Substitutions in a minibinder against a lipocalin/cytosolic fatty-acid binding domain

The target is a lipocalin/cytosolic fatty-acid binding domain-containing protein from Deuterostomia.

Target sequence: MAQLVGSWKLVRSESFEEYLKEMGVNTPMRKLATHMHPSCEIKRDGDSFSIKMNVPVITIHEQGFTIGVPFEDLLPNGLKQMTIARLEDENKIRFLEEEESDKPHVVVREVIGDEMIMTCSKGDVKCTRIFKRIEN

Starting binder sequence: SRPELEELVVIIKAAIDILKELLKKLKKGSPQYKRIFSLVEQLEVVLAELEEILATGDFDEKKVRKLLRRIRKILIRAFKEIPNWKD

Co-folded model of the target and the binder:
């Protein structure tokens, strides 16, 4: 079974506001973001993925990409980044900047049991967001 | 669904609080002040309607769908007024 594919709901976050601050998100937007508990829909066709993050009535983030192919990703601070997705195994996907930087931006989505663990980092600042699988 | 509507109440309340704080920092009568003030009024109206549906349990499908479309439009406009959201 493709473990990443499916519907997920955010149930817990650790250090999310600190990560957003390091990413340059202002205080009003950080406050708004901490009240959101988005769902996440992951779909796959071959090496191509679609990941949508939603709160009721609004899609707050959307990515479409092919493994290994650079794509334009929208960061939480409203800036765009060229990103490459690496499928490290059927349960784990890593998102890296195409160009190395002083403060690396890394996102990892990994399925362990019935949870998807999303780890986001900018330089030394990390957050963890835990999603639980939901039925459609 | 009821849990989705309850989550939406939380988001609307947070947006109203944030927009009211922005109003305190703006010159009364400025174009941005007027836009944000109008959005707060619209959000308070739809919040009341949504809370009424939740309180009575009256989940008429057409009524709820129409309210959700209106809420979506207002929230998108509200998010554009928060400094970093659109950029």
């Amino acid at each position: 079974m493709a473990q990443l594919v499916g519907s997920w709901k955010l149930v817990r976050s650790e250090s999310f506001e600190e990560y957003l601050k390091e990413m340059g998100v202002n205080t009003p937007m950080r406050k708004l973001a901490t009240h959101m508990h988005p769902s996440c829909e992951i779909k796959r066709d071959g090496d191509s993925f679609s990941i949508k993050m939603n709160v009721p009535v609004i899609t707050i983030h959307e990515q479409g990409f092919t493994i290994g192919v650079p794509f334009e990703d929208l960061l939480p601070n409203g800036l765009k980044q060229m990103t490459i997705a690496r499928l490290e195994d059927e349960n784990k996907i890593r998102f890296l900047e195409e160009e190395e930087s002083d403060k690396p931006h890394v996102v990892v989505r990994e399925v362990i049991g019935d949870e998807m663990i999303m780890t986001c980092s900018k330089g030394d600042v990390k957050c963890t967001r835990i999603f639980k699988r939901i039925e459609n | 669904s009821r849990p989705e509507l309850e989550e939406l109440v939380v988001i609307i309340k947070a947006a109203i609080d944030i927009l009211k704080e922005l109003l305190k920092k703006l010159k009364k009568g400025s174009p941005q002040y007027k836009r944000i003030f109008s959005l707060v009024e619209q959000l308070e109206v739809v919040l009341a309607e949504l809370e009424e549906i939740l309180a009575t349990g009256d989940f008429d499908e057409k009524k709820v769908r129409k309210l959700l479309r209106r809420i979506r439009k207002i929230l998108i406009r509200a998010f554009k007024e928060i400094p970093n959201w659109k950029d």

All structures and effects described here are predictions from a model, and none has been checked by experiment.

1. What does L68Y, in helix 3 of the starting binder, do? Prediction: The substitution is tolerated, with little change in computed affinity. Leucine and tyrosine both rest against target V57, and binder W85 gains a backbone hydrogen bond to target N26. The larger ring finds no additional partner, and the starting design remains the current lead.

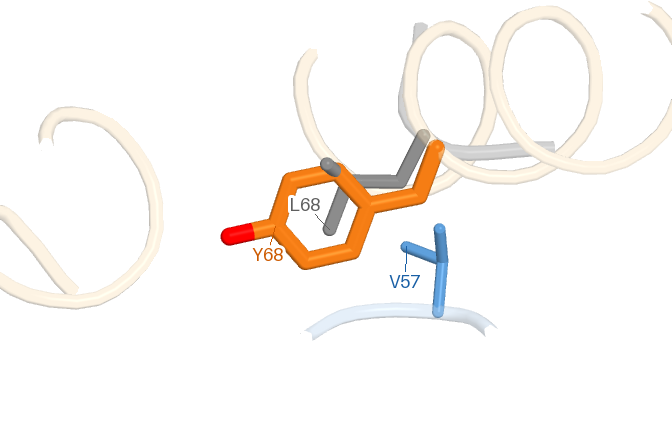
Binder substitution L68Y beside target V57, with the old side chain in gray, the new one in orange and the target in blue. These views use one predicted model apiece and draw its polar contacts as dashes; the text follows the consensus of the predictions, so the two can differ.

2. How does W85Y, in the binder's C-terminal loop, fare? Prediction: Expected affinity is about the same. Tryptophan has no stable partner, whereas tyrosine lies against target G24, N77 and L79, and binder N84 now meets target M29. Extra contacts from this tail bring no clear benefit, so W85 is retained.

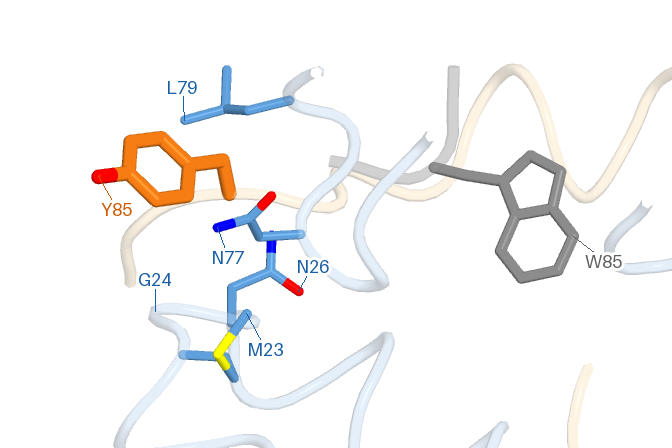
W85Y near target G24, N77 and L79, with the old binder superimposed on the new pose.

3. What follows from N84I, at the end of binder helix 3? Prediction: The change is computed to be neutral. Asparagine only grazes the target, while isoleucine sits against target M29, N77 and G78, with a hydrogen bond between its backbone and that of target N26. Binder W85 and K86 also reach target L79 and G24, respectively. These contacts do not explain the flat result, and the current lead stands.

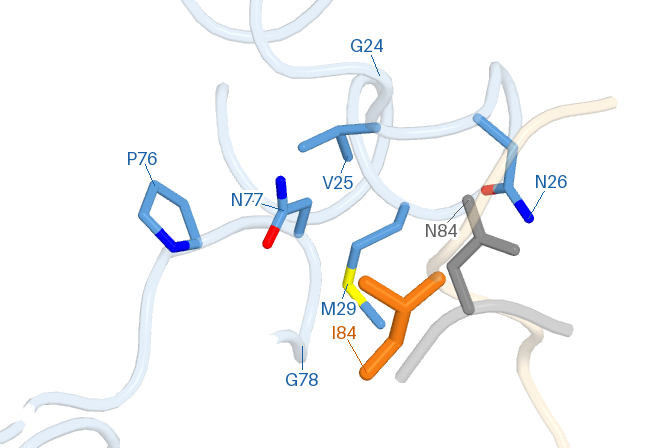
N84I among target residues including N26, M29, N77 and G78.

4. What is the effect of E7F in binder helix 1? Prediction: The mutant is predicted to bind far more weakly and is set aside. Glutamate forms a salt bridge with target K9 and leans on target P56. With phenylalanine, the model cannot place the binder reliably. An uncharged ring cannot replace the ion pair, which is a plausible cause, although its bulk may also interfere.

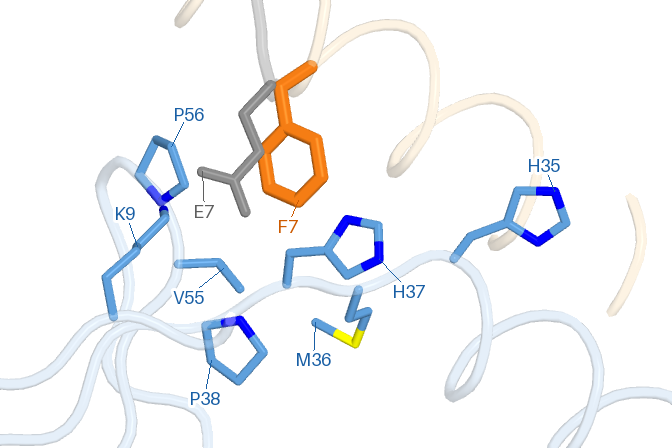
E7F with nearby target residues, including K9, H37 and P56.

5. How does the binder respond to I11K in helix 1? Prediction: Computed affinity decreases sharply, so I11 stays. Isoleucine makes a nonpolar contact with target V55, while the lysine mutant has no trustworthy bound arrangement. Bringing a charge into this site probably costs hydration without offering anything in return.

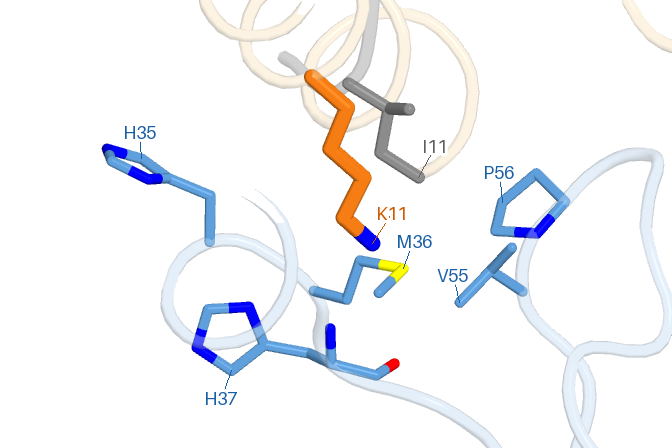
I11K alongside target H35, M36, H37, V55 and P56.

6. What about I11V at the same position? Prediction: This is predicted to be severely damaging and is not adopted. Valine loses the contact with target V55 and only brushes target L32. Since it is nonpolar and branched like isoleucine, but one carbon smaller, the site appears to need reach as well as hydrophobicity.

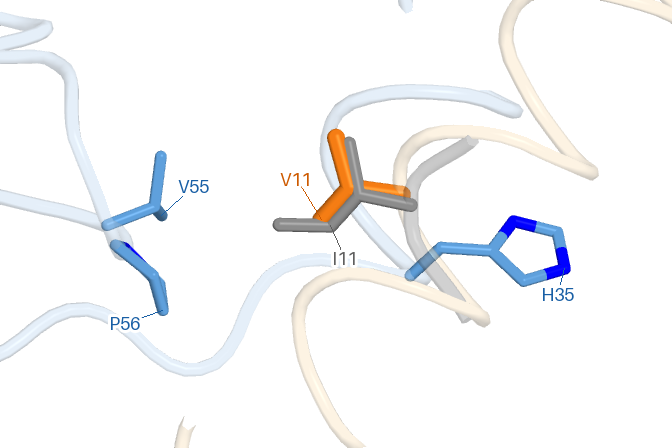
I11V with target H35, V55 and P56.

7. What happens with N84Y in helix 3? Prediction: The substitution is expected to reduce affinity, and N84 is kept. In place of asparagine's glancing contacts, tyrosine meets target M29, N77 and G78 and bonds backbone to backbone with target N26. Binder D87 adds a hydrogen bond to the backbone of target T27. The tolerated isoleucine at position 84 has the same partners as tyrosine, so the contacts leave this loss unexplained.

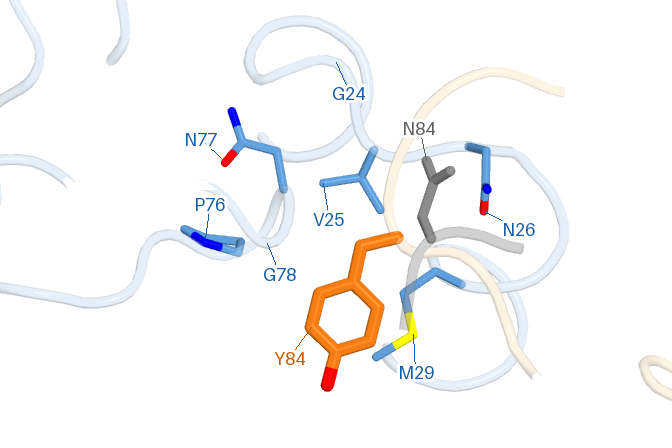
N84Y among target residues including N26, M29, N77 and G78.

8. How does I82L, late in helix 3, compare with the current lead? Prediction: The mutant is predicted to bind much more tightly and becomes the current lead. Isoleucine touches target P28 and M29, whereas leucine lies against target M29 and L32 and makes a backbone hydrogen bond to target N26. Elsewhere, binder L22 reaches target P28, binder P83 meets target M29, and binder W85 gains a backbone hydrogen bond to target N26. Moving the side-chain branch away from the backbone may, in this sequence, let the whole end of the binder settle against the target.

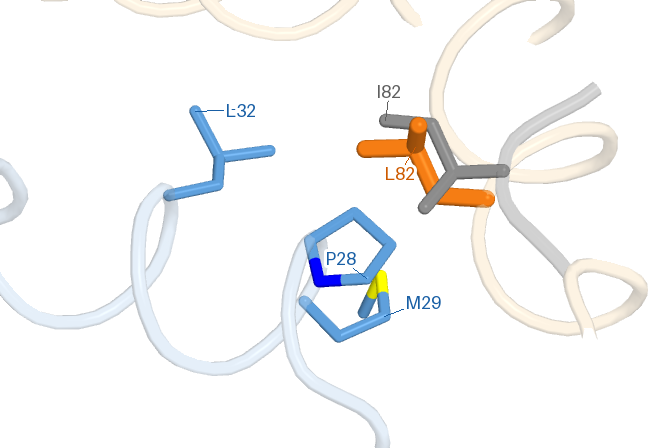
I82L beside target P28, M29 and L32.

9. With I82L in place, what does L22Q in helix 1 do? Prediction: It is computed to be highly unfavorable, so L22 remains. Leucine covers target P28, but glutamine holds no lasting contact. The interface also rearranges: binder A14, I18 and F79 lose target H35, K31 and L32, respectively, while binder E4, E7 and I76 gain target P56, H37 and I58. A flexible polar amide seems a poor partner for the proline ring, and losing that support may let the binder shift.

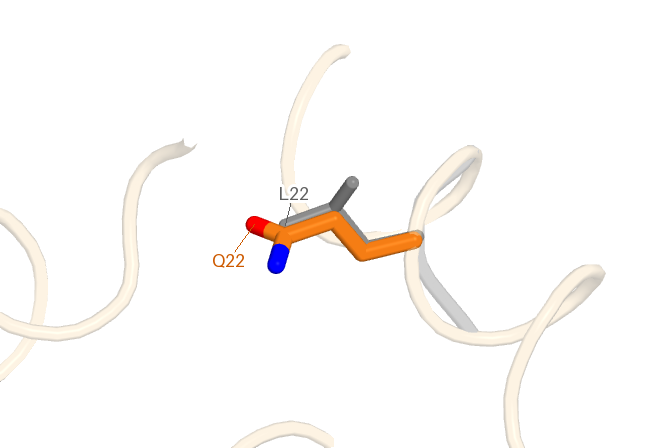
L22Q, with the old binder superimposed on the new pose and no target residue near enough to draw.

10. What comes of E4Y, near the start of helix 1? Prediction: The substitution is expected to enhance affinity and joins I82L in the current lead. Glutamate scarcely reaches target P56. Tyrosine rests on it and hydrogen-bonds to the backbone of target V57, although binder L75 loses contact with target I58. Aromatic rings pair well with proline, and tyrosine also offers a hydroxyl, a combination that probably suits this target loop.

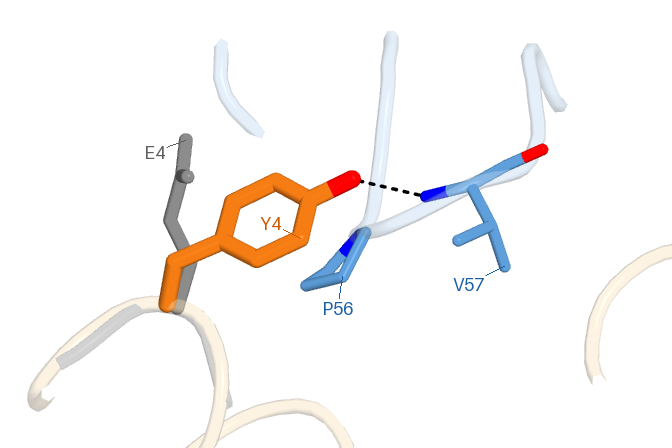
E4Y next to target P56 and V57.

11. How does L8F, a turn further along helix 1, fare? Prediction: Modelled affinity decreases, and L8 is retained. Both side chains contact target P56 and V57. With phenylalanine, however, binder Y4 loses its hydrogen bond to target V57 and binder L68 loses contact with that residue, while binder L75 gains it. The larger ring may be displacing its neighbors from the loop.

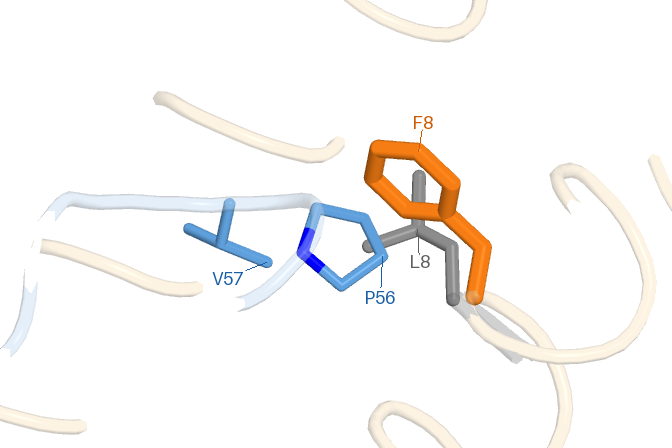
L8F next to target P56 and V57.

12. What does the charge reversal R72E in helix 3 do? Prediction: It is predicted to be tolerated, leaving the current lead unchanged. Arginine touches target V57 and hydrogen-bonds to its backbone. Glutamate keeps only the packing, while binder L75 regains target I58. The hydrogen bond appears dispensable, or its loss is offset.

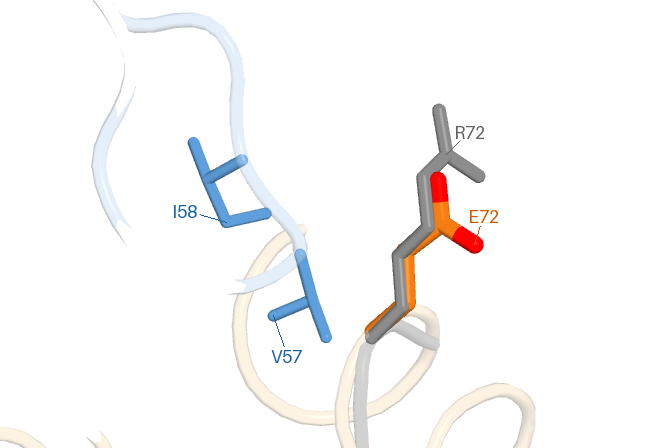
R72E near target V57 and I58.

13. What about R72W? Prediction: Computed affinity hardly moves, and R72 stays. Tryptophan likewise gives up the hydrogen bond but remains against target V57. Binder I11 picks up target M36, and binder L75 picks up target I58. With positive, negative and aromatic side chains faring alike, position 72 seems to have little chemical preference.

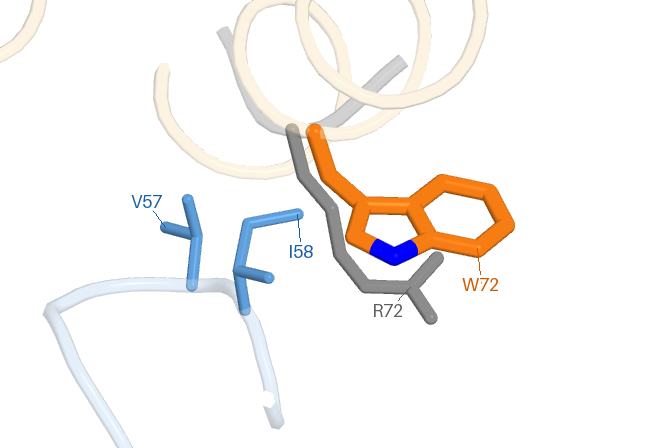
R72W near target V57 and I58.

14. What is the effect of P83A, near the end of helix 3? Prediction: It is predicted to be advantageous, making E4Y/I82L/P83A the current lead. Alanine keeps proline's contact with target M29 and adds a backbone hydrogen bond to target N26. Binder L82 gains target P28, and binder L75 regains target I58. Proline lacks an amide hydrogen and constrains the chain, so alanine may let this helical turn present its backbone more favorably.

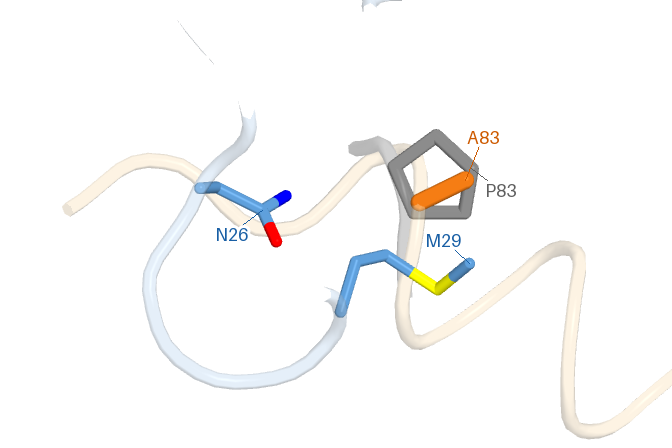
P83A with target N26 and M29.

15. How does the binder respond to L22H in helix 1? Prediction: The mutant is expected to bind about as tightly, and L22 is kept. Histidine lies against target P28 just as leucine does. Set beside the glutamine result, obtained in an earlier lead, this suggests that some polarity is acceptable provided the side chain still covers the proline.

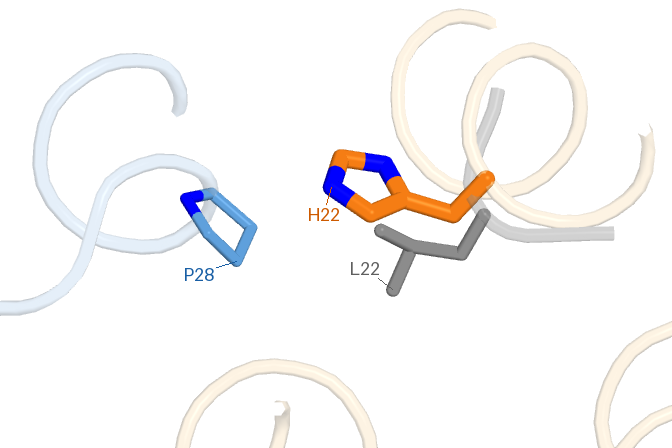
L22H beside target P28.

16. What follows from L68K in helix 3? Prediction: The substitution is computed to be neutral and is not carried forward. Lysine preserves leucine's contact with target V57. Its hydrocarbon stem can plausibly do the packing while the charged tip stays in water.

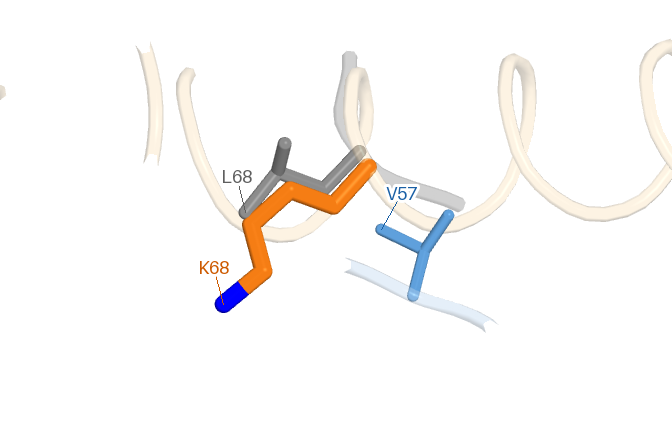
L68K beside target V57.

17. What happens with L82W in helix 3? Prediction: Weaker binding is predicted, so the current lead stands. Tryptophan retains leucine's backbone hydrogen bond to target N26 and its contacts with target P28 and M29, and adds target L32. Binder F79 also gains target M29. However, binder A83 loses both its hydrogen bond to target N26 and its contact with target M29, suggesting that the bulky indole fits at its neighbor's expense.

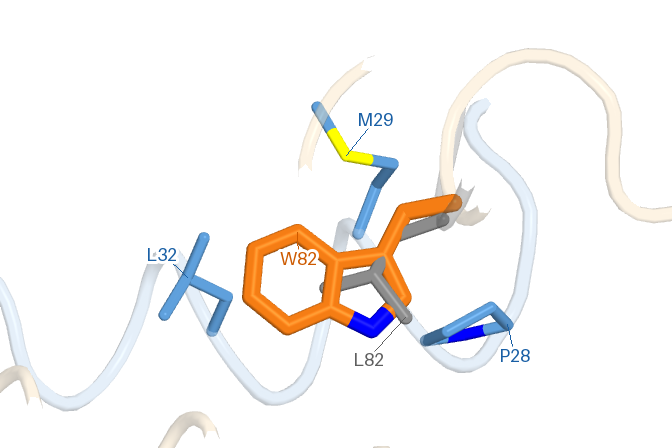
L82W with target P28, M29 and L32.

18. How does L68Q in helix 3 fare? Prediction: Expected affinity is essentially unchanged, and L68 remains. Glutamine takes over the contact with target V57, as tyrosine and lysine do. That contact appears to ask little of the side chain's chemistry.

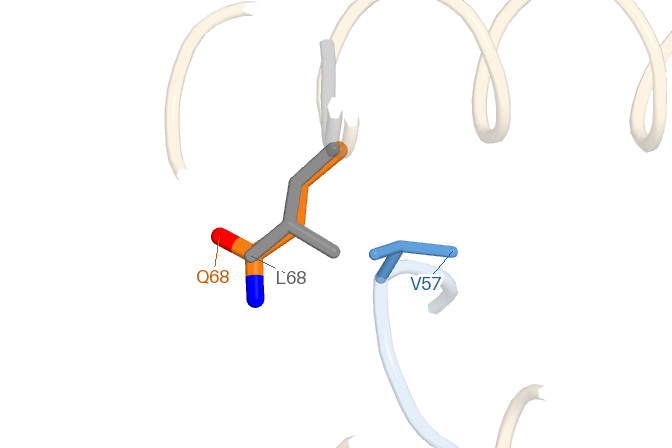
L68Q beside target V57.

19. What does L82I, restoring the starting residue, do? Prediction: The reversion is predicted to be tolerated, and the current lead keeps L82. Isoleucine preserves the contacts with target P28 and M29 and the backbone hydrogen bond to target N26, though binder A83 no longer touches target M29. In the starting design, isoleucine lacks that hydrogen bond. The substitutions adopted since, perhaps the adjacent P83A, may now support the arrangement that first needed leucine, but no mutant separates their roles.

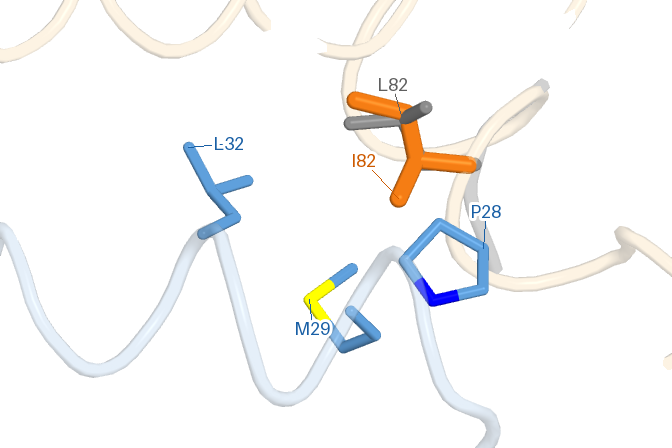
L82I with target P28, M29 and L32.

The best design overall is E4Y/I82L/P83A. It is predicted to bind much more tightly than the starting binder, and its interface is modelled with confidence.

Final binder sequence: SRPYLEELVVIIKAAIDILKELLKKLKKGSPQYKRIFSLVEQLEVVLAELEEILATGDFDEKKVRKLLRRIRKILIRAFKELANWKD

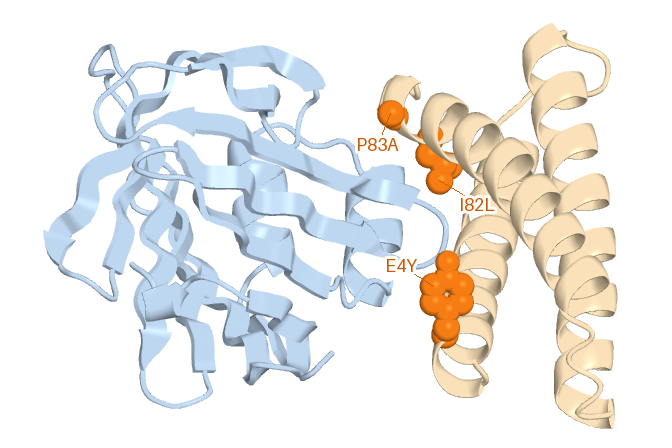
The final complex, with the target in pale blue, the binder in pale orange and the side chains of E4Y/I82L/P83A as orange spheres.

The predictions favor a binder whose helices 1 and 3 present a largely nonpolar face to two regions of the target. Around target V55 to I58, they favor tyrosine at binder position 4 for packing and hydrogen bonding, glutamate at 7 to pair with target K9, leucine at 8 and isoleucine at 11. Binder A14, I18, L75 and F79 extend the nonpolar face, though their preferences are untested.

Around target N26, P28 and M29, the predictions favor a side chain at binder position 22 that covers the proline, such as leucine or histidine. They also favor leucine at 82 and alanine at 83, each with a backbone hydrogen bond to target N26. Isoleucine serves about as well at 82 once E4Y/P83A is present.

Binder positions 68 and 72 accept varied chemistry, and extra contacts from substitutions at 84 or 85 bring no predicted gain. The binder changes to avoid, according to the model, are phenylalanine in place of the salt bridge at 7, a charged or shorter side chain at 11, glutamine at 22, and the bulky rings of L8F, L82W and N84Y.